Reshaping a minibinder against 14-3-3-like protein 16r

The starting design is a 94-residue helical minibinder that lays two helices across a mostly helical surface of its target, the eukaryotic 14-3-3-like protein 16r.

Target sequence: MRICKDIANTELAPTHPIRLGLALNFSVFHYEILNSPDRACNLAKQAFDEAIAELDTLGEESYKDSTLIMQLLRDNLTLWTSDMQDDNSEEIKEAAPKPDNE

Starting binder: GKRRRRRLRRRVLKLFTNIDRLIRKLLRKSSRNISKSDADEIRDKFEDFISKVIKVFADDDDDDDEDGLEEIEEILIEFQDELIELVEEIEKRQ

Residues belong to the binder unless introduced as the target's. Helix 1 sets F16 against target I18, G21 and L22, while its arginines form salt bridges with target E61 and E32. Helix 2 presents a hydrophobic face, including F46 against target N25, F26 and F29. All structures and outcomes here come from computation, and none was measured in the laboratory. Each candidate is made from, and compared with, the best design so far, called the template.

1. What do L13K and A39R do, given that L13 rests on target P17 and D65 and A39 grazes target F29, I33 and L34? Computed binding drops sharply, and the binder can no longer be placed reliably. Replacing an interface leucine with a charge is a plausible cause, though the pair is not separated here.

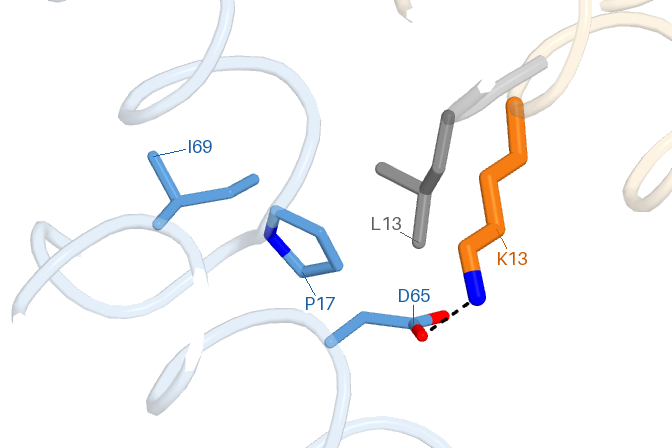
L13K is shown near target P17, D65 and I69, with the old side chain gray, the new one orange and target residues blue. In every panel, a dashed line is a polar contact in that particular model; the description keeps to bonds found in a majority of the models.

2. How do I34F, F46Y, V53K and I54L fare together? I34 skims target I33, F46 meets target N25, F26 and F29, V53 touches target L22, and I54 lies against target D6, I7 and T10. The candidate ranks far lower. No dependable complex emerges, perhaps because a hydroxyl and a charge are costly to bury in a hydrophobic face.

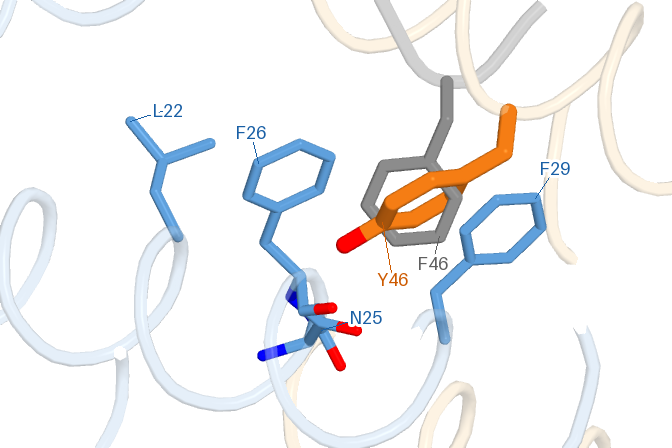
F46Y is shown with target L22, N25, F26 and F29.

3. What follows from A39K, I42V, E47D and I50L? A39 is peripheral, I42 touches target F29, E47 meets target I3, and I50 contacts target I3, I7 and F26. The set is predicted to be tolerated, and the template stays. K39 and V42 reach target I33, D47 pairs with target R2, and L50 meets target D6, L22 and F26. These mostly conservative substitutions seem to exchange contacts of similar worth.

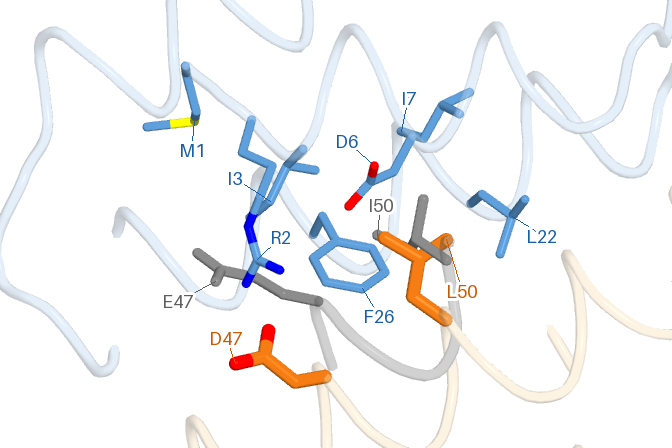
I50L and E47D appear with target R2, I3, D6, L22 and F26.

4. What happens when I50G removes the side chain lying against target I3, I7 and F26? Computed binding holds about level, so the template is unchanged. Glycine hardly reaches the target, but I42, E47 and F49 gain contacts with target I33, M1 and F26, respectively, which may compensate.

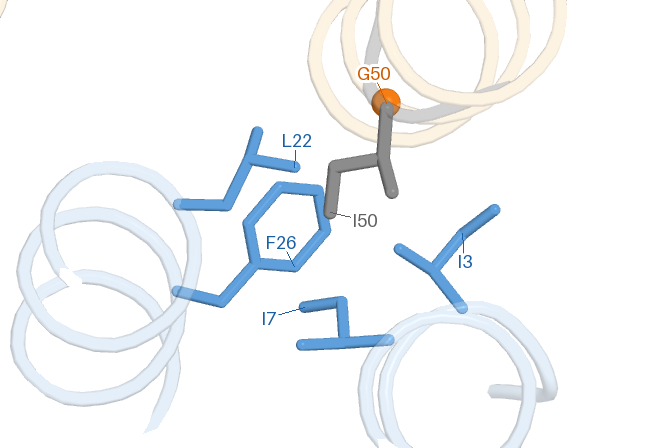
I50G is shown with target I3, I7, L22 and F26.

5. What does F46S do at the site formed by target N25, F26 and F29? By the model, this candidate is far less likely to bind, and its placement becomes uncertain. A small polar serine presumably cannot replace the phenyl ring's packing against two aromatic neighbours.

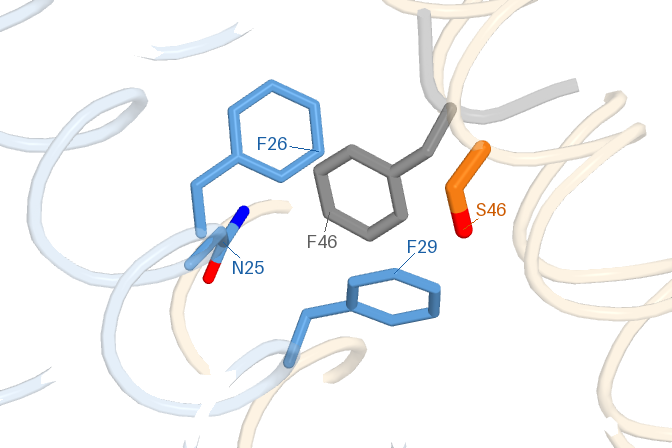
F46S appears beside target N25, F26 and F29.

6. What comes of I19N and L27R, where I19 touches target N25 and L27 touches target E32? Computed binding goes up, and the candidate becomes the template. N19 and D20 both gain hydrogen bonds to target N25, and D20 also reaches target L24. R27 lies against target E32, without a salt bridge. Both substitutions plausibly suit their polar partners, but neither is tested alone.

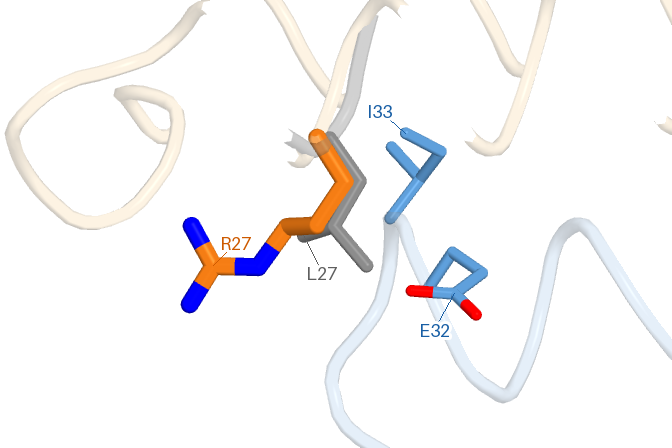
L27R is shown with target E32 and I33.

7. Does I23L matter, at a position touching target V28, E32 and I33? It is predicted to be advantageous and is carried forward. L23 keeps target V28 and I33 but contacts target F29 in place of E32. Moving the side chain's branch point probably fits it better to this hydrophobic patch.

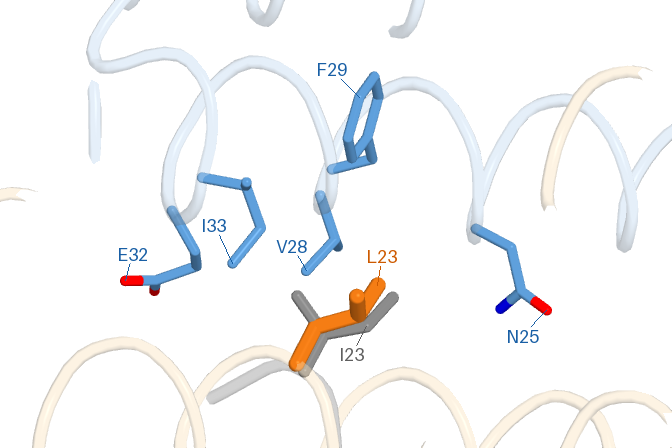
I23L appears among target V28, F29, E32 and I33.

8. What about A39R with E85A? A39 only brushes target F29, I33 and L34, and E85, on helix 3, has no lasting target contact. The candidate ranks about level and is not adopted. R39 leans on target I33 and L34 to no evident benefit. Its tolerance here points to L13K as the likelier problem in candidate 1.

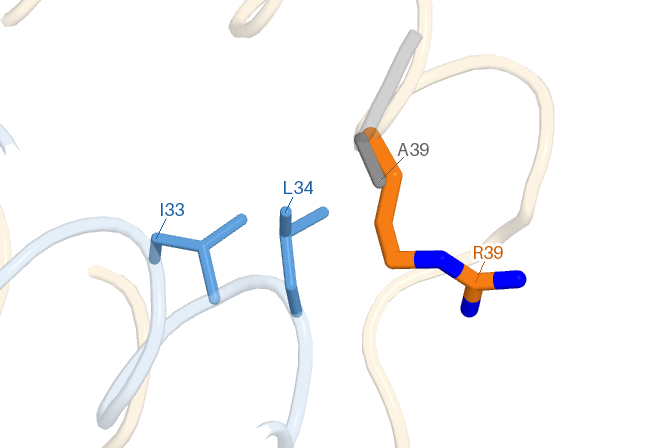
A39R is shown with target I33 and L34.

9. How does the template respond to K2P, L13F, R24Q and I34T? K2 touches target E61, L13 meets target P17, D65 and I69, R24 bonds with target E32 and N76, and I34 now rests on target I33. The combination is predicted to be very damaging. F13 shifts to target L68 and I69, Q24 loses the salt bridge and hydrogen bond, and P2 and T34 disengage. Any of these changes could contribute.

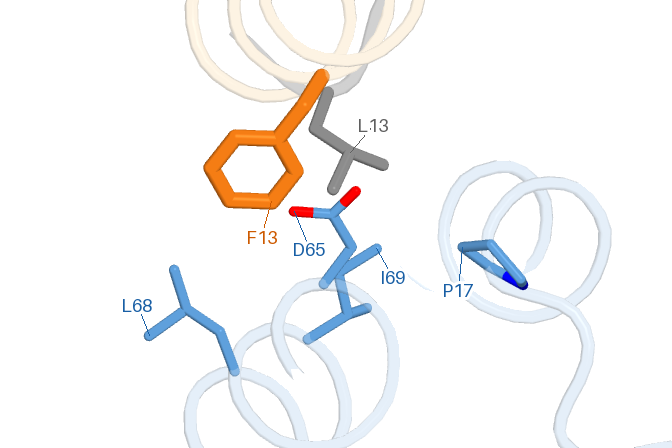
L13F appears with target P17, D65, L68 and I69.

10. What is the effect of F16L, L23A, I34K and F57L? F16 spans target I18, G21, L22 and N25, L23 covers target V28, F29 and I33, I34 touches target I33, and F57 meets target L12, H16 and I18. Computed binding falls steeply. L16 keeps its backbone hydrogen bond to target N25 but loses target I18 and L22. A23 gives up target V28, K34 disengages, and L57 retains only target L12. Thinner hydrophobic coverage is the likely cost.

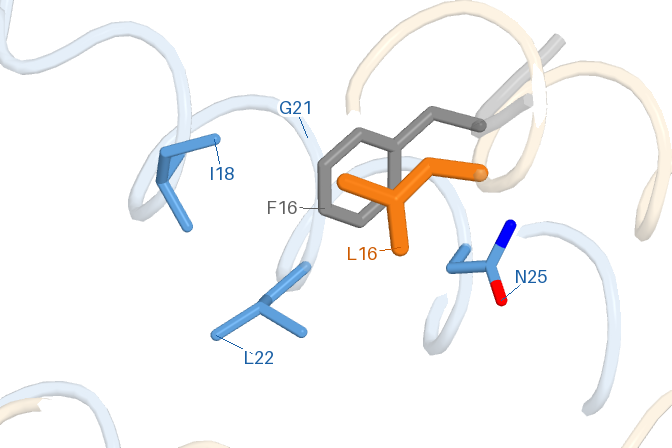
F16L is shown with target I18, G21, L22 and N25.

11. What does I34D alone do to the loop that touches target I33? The candidate ranks lower. D34 makes no stable contact, and R24 loses its hydrogen bond to target N76. A carboxylate probably prefers water to the nonpolar side chain of target I33.

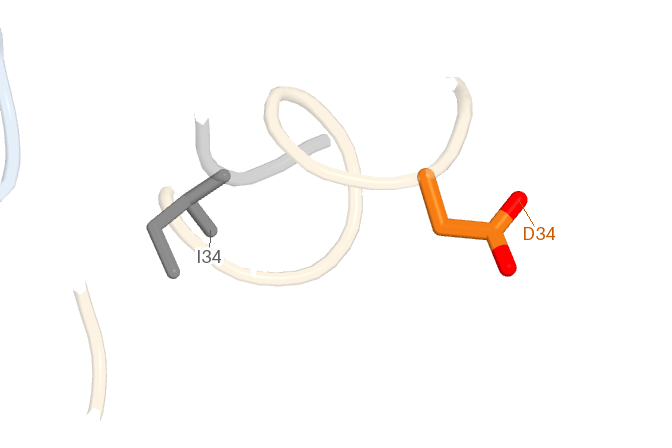
I34D is shown with the old binder laid onto the new pose.

12. Where do I34L, E47Q, I50Y and I54V lead? I34 touches target I33, E47 meets target I3, I50 sits among target I3, I7, L22 and F26, and I54 contacts target D6 and I7. The model makes this candidate less likely to bind. The first three positions keep their partners, and Y50 adds hydrogen bonds to the backbone of target L22 and F26, while V54 touches only target T10. Lost packing or the burial of a bulky polar ring may outweigh the new bonds.

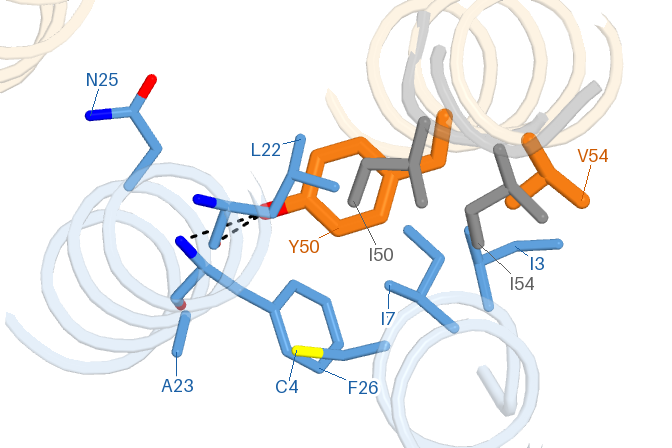
I50Y and I54V appear with target I3, I7, L22 and F26.

13. How do R27K, N33K, I50T and I72L compare with the template? R27 lies against target E32, I50 contacts target I3, I7, L22 and F26, and N33 and I72 graze target N35 and I18, respectively. Computed binding goes down. K27 gains a salt bridge to target E32 and L72 settles against target I18, but T50 keeps only target I3. Since glycine at position 50 is tolerated in an earlier template, lost contacts alone are an incomplete explanation.

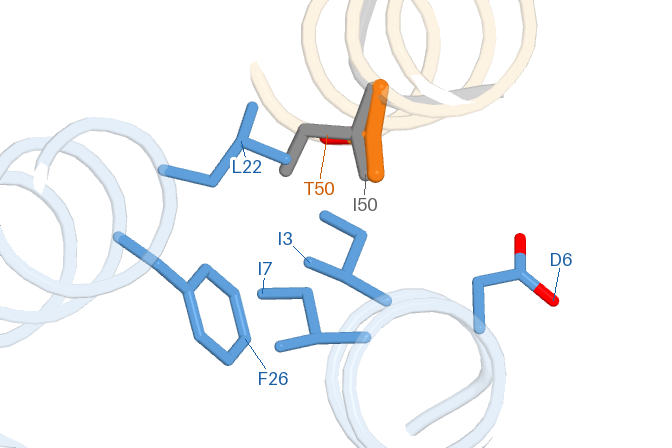
I50T is shown with target I3, I7, L22 and F26.

14. What results from K2H, L13N, D20Y and F57V? K2 touches target E61, L13 meets target P17, D65 and I69, D20 lies against target L24 and V28 and bonds to target N25, and F57 covers target L12, H16 and I18. The set is predicted to be damaging. Y20 reaches target L72 and bonds to target N76 instead of N25, while R24 loses its own bond to target N76. H2 disengages, N13 loses target P17, and V57 keeps only target L12. The losses seem to exceed whatever tyrosine adds.

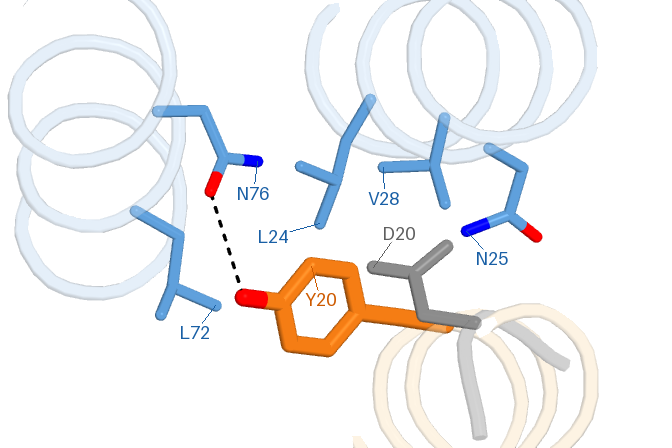
D20Y appears with target L24, N25, V28, L72 and N76.

15. What happens with R9M, N19V, I34P and F49Y? R9 engages target E61, S62 and D65, N19 bonds to target N25, I34 touches target I33, and F49 meets target L22. The candidate ranks higher and becomes the template. M9 turns to target P17 and I18, P34 keeps target I33, and Y49 supplies a hydrogen bond to target N25 as V19 packs beside it. R27 gains a bond to the backbone of target E32, while R5 loses its salt bridge with target E61. Added hydrophobic packing, with target N25 still satisfied, may explain the gain, though no substitution is isolated.

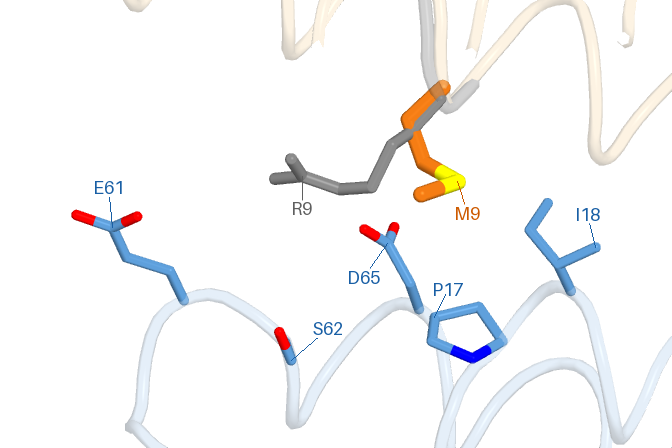
R9M is shown with target P17, I18, E61, S62 and D65.

16. What do F16A, V19E, F46Y and A58Y do together? F16 covers target I18, G21 and L22, V19 touches target N25, F46 meets target N25, F26 and F29, and A58 skims target E11. The candidate is predicted to be far less likely to bind, with no trustworthy arrangement of the complex. Altering two central phenylalanines while adding a charge nearby probably disrupts the core of the interface.

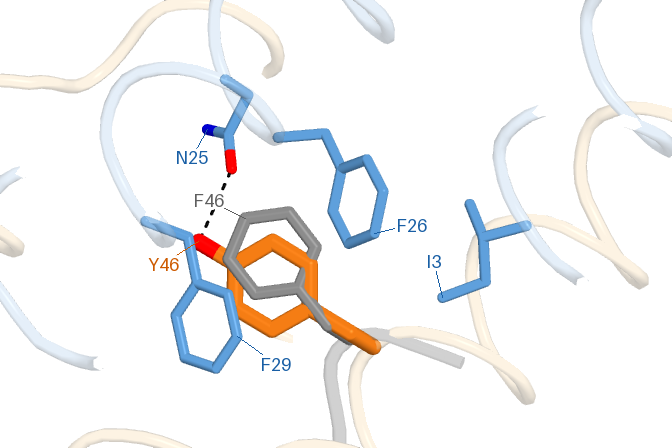
F46Y appears with target I3, N25, F26 and F29.

The best design is candidate 15, which ranks far higher than the start and has a confidently predicted interface. It carries R9M, I19V, I23L, L27R, I34P and F49Y.

Final binder: GKRRRRRLMRRVLKLFTNVDRLLRKLRRKSSRNPSKSDADEIRDKFEDYISKVIKVFADDDDDDDEDGLEEIEEILIEFQDELIELVEEIEKRQ

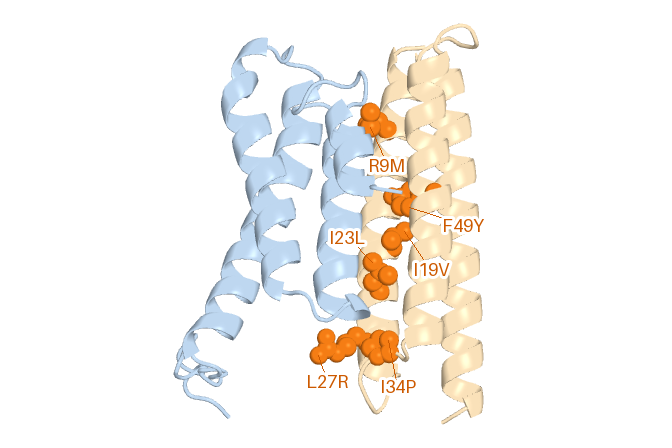
The final complex is shown with the target pale blue, the binder pale orange and side chains that differ from the start as orange spheres.

The predictions favor a broad hydrophobic face, with F46 against target F26 and F29, F16 over target I18 and L22, and F57 near target L12. Single substitutions support phenylalanine over serine at binder position 46, leucine over isoleucine at 23, and a nonpolar residue over aspartate at 34. The case for M9, L13, F16, V53 and F57 rests on combined changes and is less certain.

Around that face, the favored design offers target N25 hydrogen bonds from D20 and Y49, and pairs target E32 with R24 and R27. Position 39 accepts long basic side chains, and position 50 accepts leucine or glycine, although tyrosine and threonine there appear only in lower-ranking candidates. The predictions argue against shrinking the aromatic anchors, putting charges into the hydrophobic core, or giving up broad packing for an extra polar bond.